The binder, a nanobody, covers a surface of an XRE family transcriptional regulator from Mycobacteriaceae where hydrophobic and acidic side chains lie across several helices and nearby loops. Every structure and outcome here is a computational prediction, and none comes from an assay.

Target sequence: MTTTHAPTHAPADFAPIHPGEILLTEFLEPLGITQYRIAKAIGVPARRINEIVHGKRAITADTALRLSRALGLSDMFWVNMQAQYDADIARDHLAARLDAINNMVPINSGD

Starting nanobody: QVQLQESGGGLVQPGGSLRLSCAASGTISSRSLLGWYRQAPGKERELVASIFSPVVIYYAESVEGRFTISRDNVKNTLYLQMNSLKPEDTAMYYCRDRSSDSWGQGTQVTVSS

Folding the sequences together gives this model.
């Protein structure tokens, strides 16, 4: 999407990895935890977990806290990973539009 | 394609410390989850620790409080500080860059009296 707006700017060196892909490949699969089992354990519909691991759904703060608790992670693990993903996606999409925004905070102009 | 090379393994007595390094031949994406894995003989490879940022870090329960993962994006290097080592920490240790799906060749850590 971002590559269609500003041909003079370069994309990031790698596309961001959806947090759901990390959940699936680095946690659920190695631990032998099925999507059904994790969904049941944290009290969410199995379809929500399926959509998350396929990159179709964001990990909301509610789901993030539940996942962190179930997987023995700090409460903010999934919250921060999702926030960074969203920021990286937005940065790629906005690209040159961000560069066009002038800093409104005065820079020190005197000695 | 990023190439990864681990170093810092060796033989150490129980209670000792080692620091593993994983050097990359190219730029590691700031958007990547980096990790240390280990594989003992006859066992499955397991995730030991992973880091996305200073506030997004995972440790396996078996190493929590004893191991510290860190990354230096300027030097393109991943570290694992291992303290209070135990015989059950004996394994081949591998680093991984998730974005490039790259693995190092491994460095042996042996904890024995």
């Amino acid at each position: 999407m971002t590559t269609t707006h500003a041909p003079t700017h370069a994309p990031a060196d790698f596309a961001p990895i959806h947090p759901g892909e990390i959940l699936l490949t680095e946690f659920l699969e190695p631990l032998g935890i099925t999507q059904y089992r994790i969904a049941k354990a944290i009290g969410v519909p199995a379809r929500r977990i399926n959509e998350i691991v396929h990159g179709k759904r964001a990990i909301t703060a509610d789901t993030a806290l539940r996942l962190s608790r179930a997987l023995g992670l700090s409460d903010m693990f999934w919250v921060n990973m999702q926030a960074q993903y969203d920021a990286d996606i937005a940065r790629d999409h906005l690209a040159a539009r961000l560069d066009a925004i002038n800093n409104m905070v005065p820079i020190n102009s005197g000695d | 394609q990023v190439q990864l090379q681990e170093s810092g393994g060796g033989l150490v007595q129980p209670g000792g410390s080692l620091r593993l390094s994983c050097a990359a031949s190219g730029t590691i994406s700031s958007r990547s989850l980096l990790g240390w894995y280990r594989q003992a003989p006859g066992k499955e490879r397991e995730l030991v620790a992973s880091i996305f940022s200073p506030v997004v870090i995972y440790y396996a329960e078996s190493v929590e409080g004893r191991f510290t993962i860190s990354r230096d994006n300027v030097k393109n290097t991943l570290y694992l500080q291992m303290n209070s080592l135990k015989p059950e920490d004996t394994a081949m240790y591998y680093c991984r860059d998730r974005s490039s799906d790259s693995w190092g060749q491994g460095t042996q850590v042996t904890v024995s009296s």

Residues are numbered sequentially along each chain, not by an antibody scheme. Every swap is in the binder, and each variant is compared with the baseline, the best design so far.

What does asparagine in place of Arg98 do?

Prediction: The variant is expected to be a weaker binder. In CDR3, Arg98 forms salt bridges with the target's Glu21 and Glu26 and a hydrogen bond with Thr25. Short, neutral asparagine probably cannot replace these, and no reliable pose emerges.

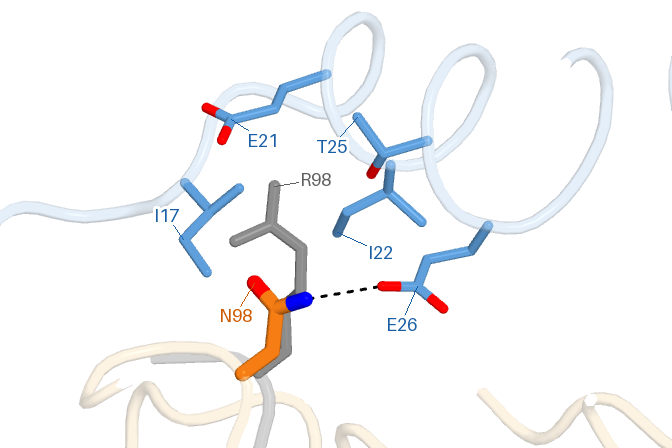
Asparagine replacing Arg98 near Glu21, Thr25 and Glu26, with the old side chain gray, the new one orange and target residues blue. These views use one predicted model apiece and draw its polar contacts as dashes; the text follows the consensus of the predictions, so the two can differ.

How about proline in place of Arg31, with tyrosine in place of Arg96?

Prediction: The pair is predicted to bind far worse, with no dependable pose. Arg31 in CDR1 pairs with the target's Asp88 and Asp92, and Arg96 in CDR3 with Glu26. Both charges disappear, and proline may also constrain the loop.

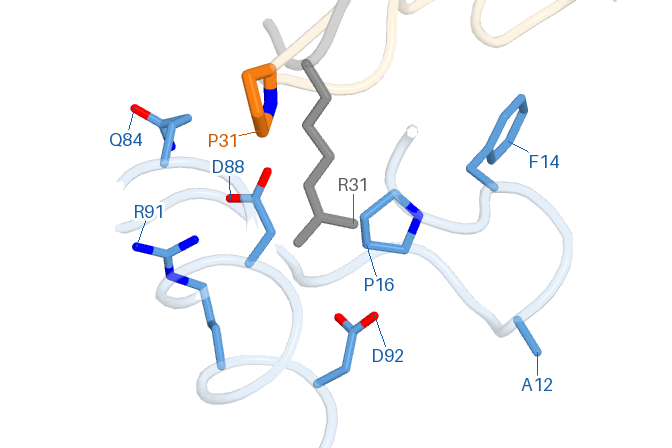
Proline replacing Arg31 near the target's Phe14, Asp88 and Asp92.

What follows from arginine in place of Ser99?

Prediction: This swap is predicted to be neutral. The longer CDR3 side chain still touches the target's Phe14, adding packing against Ile17 and a hydrogen bond to Ala15's backbone. The extra contacts bring no evident benefit.

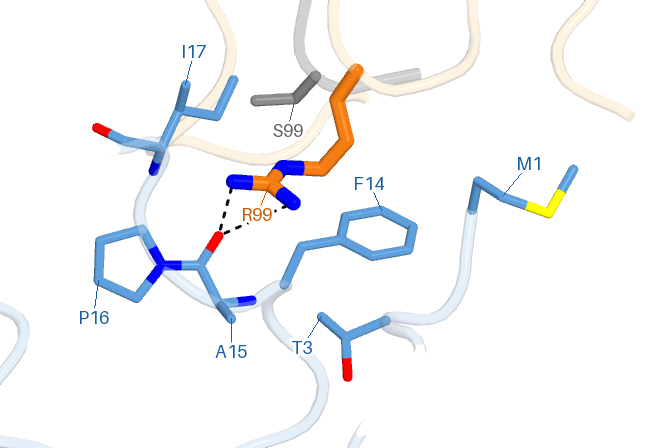
Arginine replacing Ser99 beside the target's Phe14, Ala15 and Ile17.

And tyrosine in place of Arg96, alone?

Prediction: Binding is expected to stay about the same. The salt bridge to the target's Glu26 goes, as does Ser99's contact with Phe14, and tyrosine finds no lasting partner. That bridge seems dispensable, which points to Pro31 as the earlier pair's main problem.

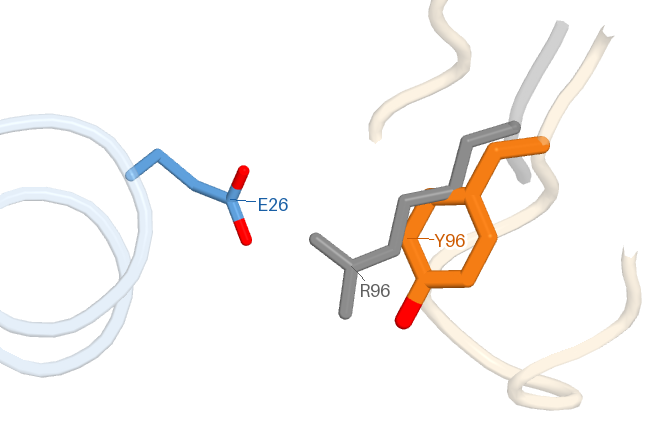
Tyrosine replacing Arg96 near the target's Glu26.

What comes of histidine in place of Arg31?

Prediction: The variant is predicted to bind better and becomes the baseline. Histidine gives up both salt bridges but hydrogen-bonds to the target's Asp92 and Phe14 backbone, still packing against Pro16 and Asp88. It may help by easing repulsion from the target's Arg91. The binder's Leu33 also gains Ile17, while its Phe52 trades Gln84 for Ile22 and Phe77.

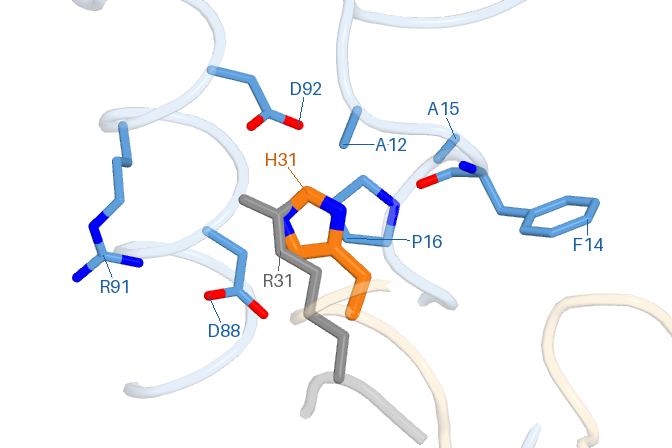
Histidine replacing Arg31 among the target's Pro16, Asp88, Arg91 and Asp92.

What about valine in place of Phe52 and asparagine in place of Pro54?

Prediction: Together these CDR2 swaps are predicted to be strongly deleterious, leaving the pose uncertain. Phe52 rests against the target's Ile22, Phe77 and Met81, while Pro54 grazes Gln84. Lost hydrophobic reach, a looser loop or both could be responsible.

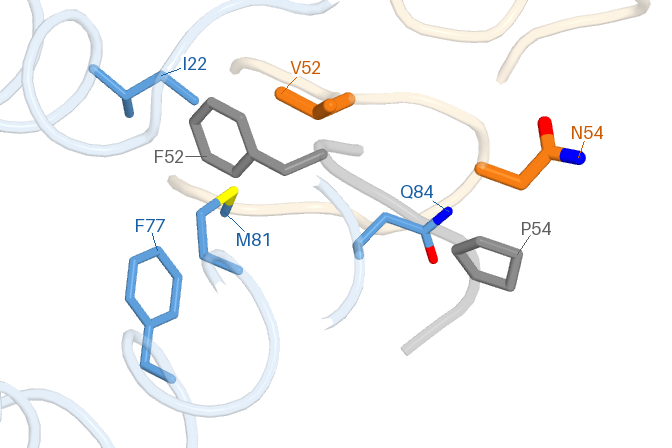
Valine and asparagine replacing Phe52 and Pro54 near the target's Ile22, Phe77, Met81 and Gln84.

How does asparagine in place of His31 fare with aspartate in place of Ser99?

Prediction: A much weaker binder is expected, and no convincing pose is found. Asparagine may miss histidine's hold on the target's Pro16, Asp88 and Asp92, while aspartate brings negative charge beside Phe14 on an already acidic surface.

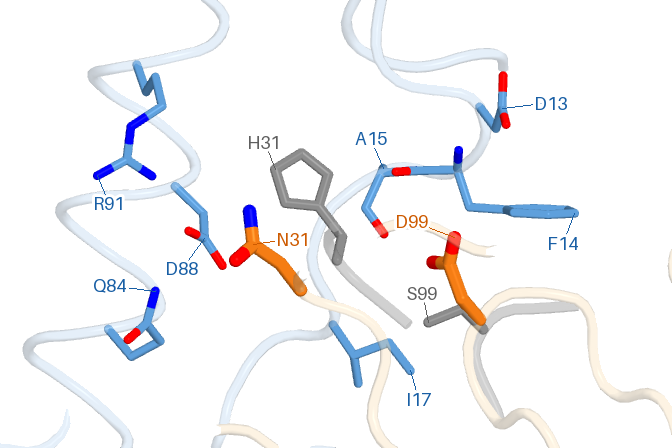
Asparagine 31 and aspartate 99, laid onto the earlier pose, near the target's Phe14 and Asp88.

What happens with arginine in place of His31 and tyrosine in place of Arg98?

Prediction: This variant is predicted to bind far worse and cannot be placed reliably. It undoes the histidine swap and removes the charge facing the target's Glu21 and Glu26. The starting design accommodates Arg31, so position 98 is the likelier cause.

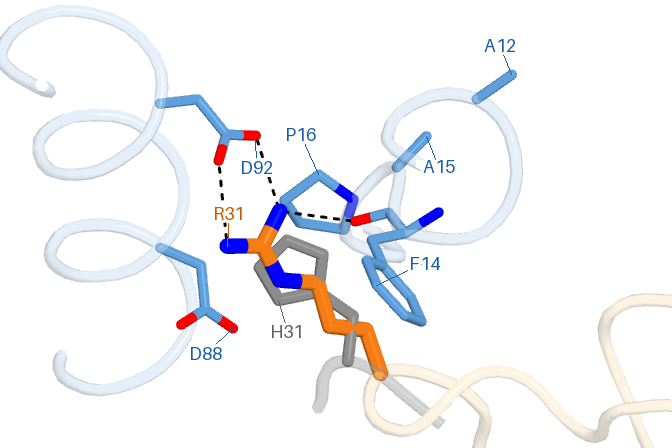
Arginine replacing His31 near the target's Phe14, Asp88 and Asp92.

What does serine in place of Pro54 do?

Prediction: The swap is predicted to be highly deleterious, with no trustworthy pose. Proline's faint contact with the target's Gln84 hardly explains this. Its ring may hold CDR2 in shape, so losing it could also account for the result with Val52 and Asn54.

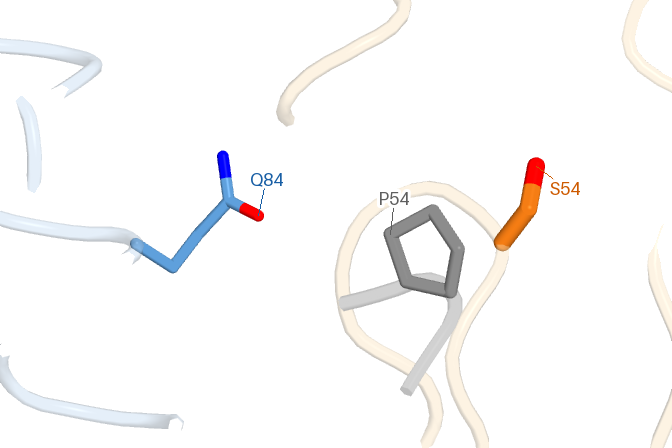
Serine replacing Pro54, laid onto the earlier pose, near the target's Gln84.

How about asparagine in place of Arg98, with valine in place of Ser100?

Prediction: Far worse binding is predicted, and the pose is unresolved. Arg98's salt bridges are removed, and a branched side chain replaces the CDR3 serine touching the target's Phe14. Asn98 is unfavorable alone, so valine's share is unclear.

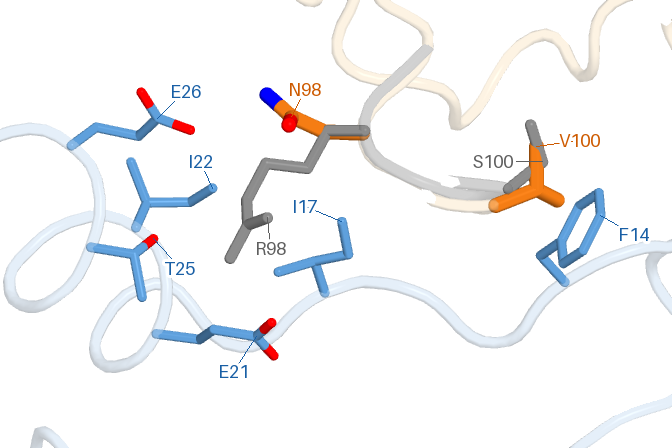
Asparagine 98 and valine 100, laid onto the earlier pose, near the target's Phe14, Glu21 and Glu26.

What follows from phenylalanine in place of Leu33?

Prediction: The variant is expected to be a stronger binder and is the new baseline. In CDR1, leucine touches the target's Ile17 and Ile22, phenylalanine just Ile22. The contacts do not explain the gain, though the larger ring may fill this hydrophobic spot more snugly.

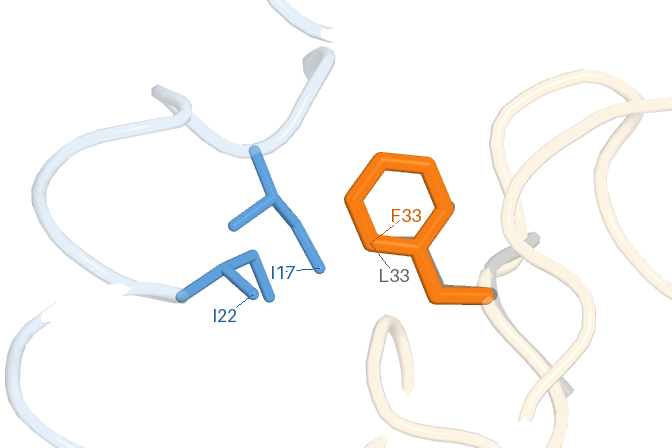
Phenylalanine replacing Leu33 beside the target's Ile17 and Ile22.

And glutamine in place of Arg98, with aspartate in place of Ser100?

Prediction: These swaps are predicted to bind much worse, yielding no credible pose. Glutamine cannot form salt bridges with the target's Glu21 and Glu26, and aspartate adds negative charge beside Phe14. Both plausibly suit this acidic surface poorly.

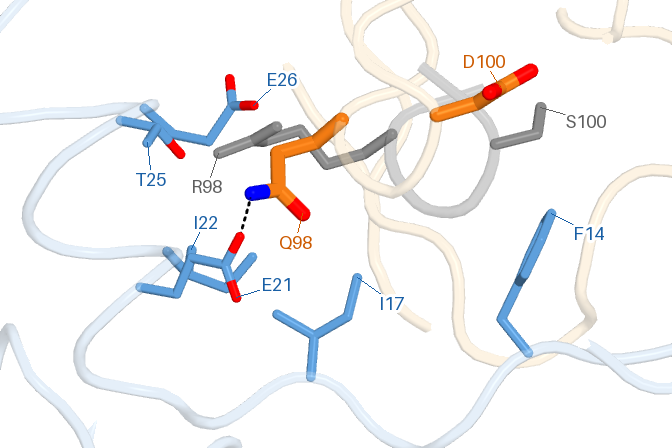
Glutamine and aspartate replacing Arg98 and Ser100 near the target's Phe14, Glu21 and Glu26.

What comes of lysine in place of Ser29 and tyrosine in place of Arg98?

Prediction: The combination is expected to be a far weaker binder. In CDR1, lysine keeps serine's contact with the target's Asp13, hydrogen-bonds to its backbone and reaches Phe14. Tyrosine packs against Ile17, Glu21 and Ile22 and hydrogen-bonds to Glu21, but arginine's salt bridges are gone. The pose shifts, and His31 loses Pro16 and Asp92. The new contacts apparently cannot compensate.

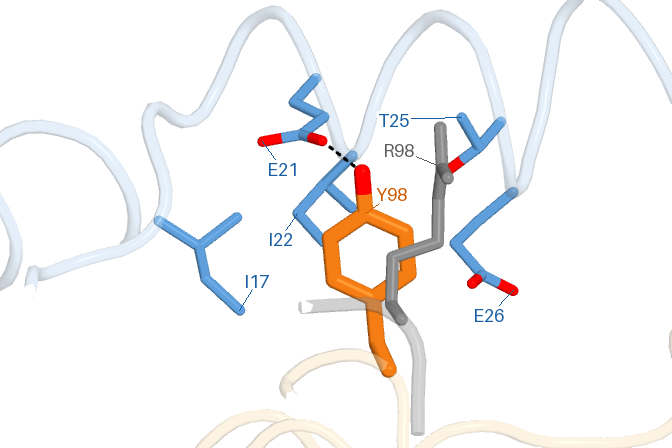
Tyrosine replacing Arg98 near the target's Ile17, Glu21, Ile22 and Glu26.

How does phenylalanine in place of Ser29 fare with lysine in place of Ser99?

Prediction: The pair is predicted to bind worse. Lysine keeps the target's Phe14 and adds Ile17, but phenylalanine loses Asp13 and settles on nothing else. His31 exchanges Pro16 and Asp92 for Gln84. Since arginine is tolerated at 99, a disturbed CDR1 seems the likelier explanation.

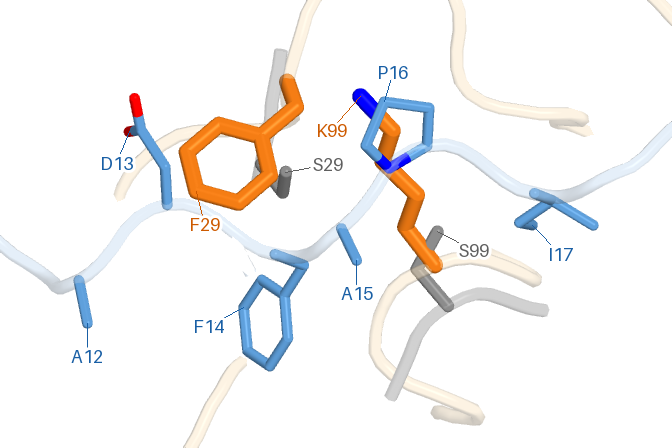
Phenylalanine and lysine replacing Ser29 and Ser99 near the target's Asp13, Phe14 and Ile17.

What about leucine in place of Ser30 and histidine in place of Tyr58?

Prediction: A strongly deleterious effect is predicted. In CDR1, leucine loses serine's slight touch on the target's Asp13. In CDR2, histidine retains tyrosine's partners, Phe27, Leu73 and Phe77. The contacts leave so large a drop unexplained, though a smaller, more polar ring may suit this hydrophobic patch less well.

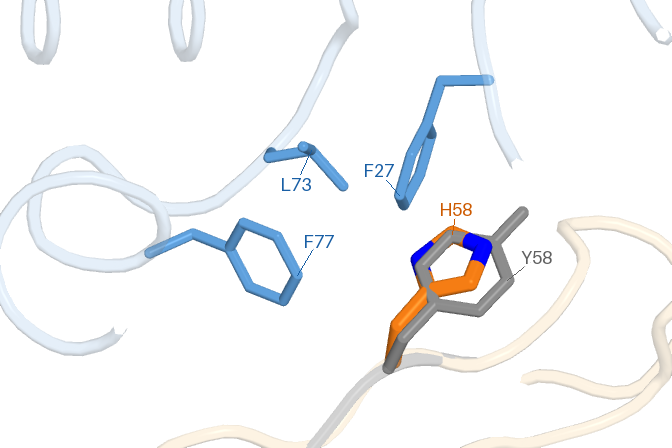
Histidine replacing Tyr58 against the target's Phe27, Leu73 and Phe77.

What happens with arginine in place of His31 and methionine in place of Phe52?

Prediction: This variant is predicted to bind better and becomes the baseline. Arginine restores salt bridges to the target's Asp88 and Asp92 and hydrogen-bonds to Phe14's backbone. Methionine keeps Met81 but releases Ile22, and the binder's Val55 gains a backbone hydrogen bond to Asn80. Histidine is favored in the earlier setting, so position 31's preference may depend on its neighbors; neither swap can take sole credit.

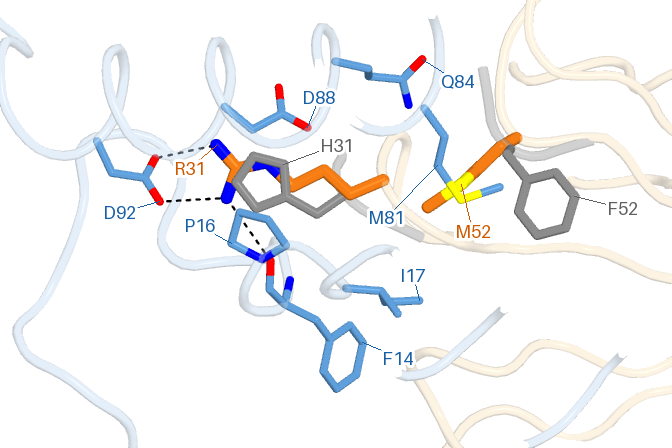
Arginine and methionine replacing His31 and Phe52 near the target's Met81, Asp88 and Asp92.

That variant is the best overall. It differs from the start only by Phe33 and Met52, has a confidently modelled interface and is expected to be a much stronger binder.

Final sequence: QVQLQESGGGLVQPGGSLRLSCAASGTISSRSFLGWYRQAPGKERELVASIMSPVVIYYAESVEGRFTISRDNVKNTLYLQMNSLKPEDTAMYYCRDRSSDSWGQGTQVTVSS

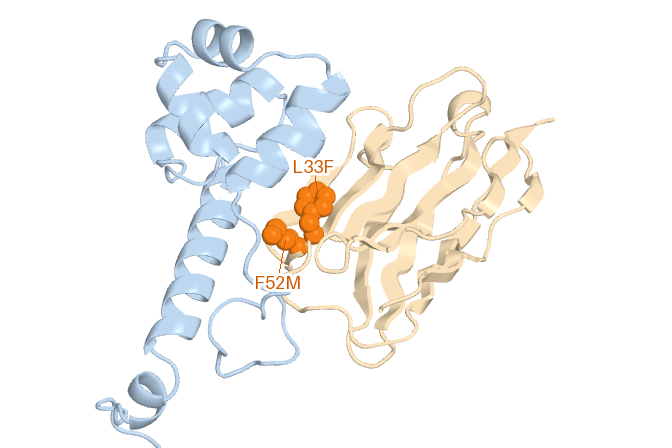
The final complex, with the target pale blue, the binder pale orange and the side chains that differ from the start as orange spheres.

What does this target want from a binder?

The predictions favor hydrophobic packing alongside well-placed positive charge. Arg98 faces the target's Glu21, Thr25 and Glu26, and every variant replacing it is predicted to bind worse. The binder's framework Tyr37 also hydrogen-bonds to Glu26, whereas Arg96 appears replaceable. Position 31 suits arginine or histidine, depending on context, against the target's Asp88 and Asp92.

For packing, the favored design sets Phe33 against the target's Ile22, Met52 against Met81, Val56 against Phe77, and Tyr58 against Phe27, Leu73 and Phe77. Pro54 is worth keeping despite its minimal contact.

The predictions discourage neutral side chains at 98, serine at 54 and probably proline at 31. Bulky residues at 29 or 30, histidine at 58 and aspartate at 99 or 100 also look unpromising, though each is seen only alongside another swap.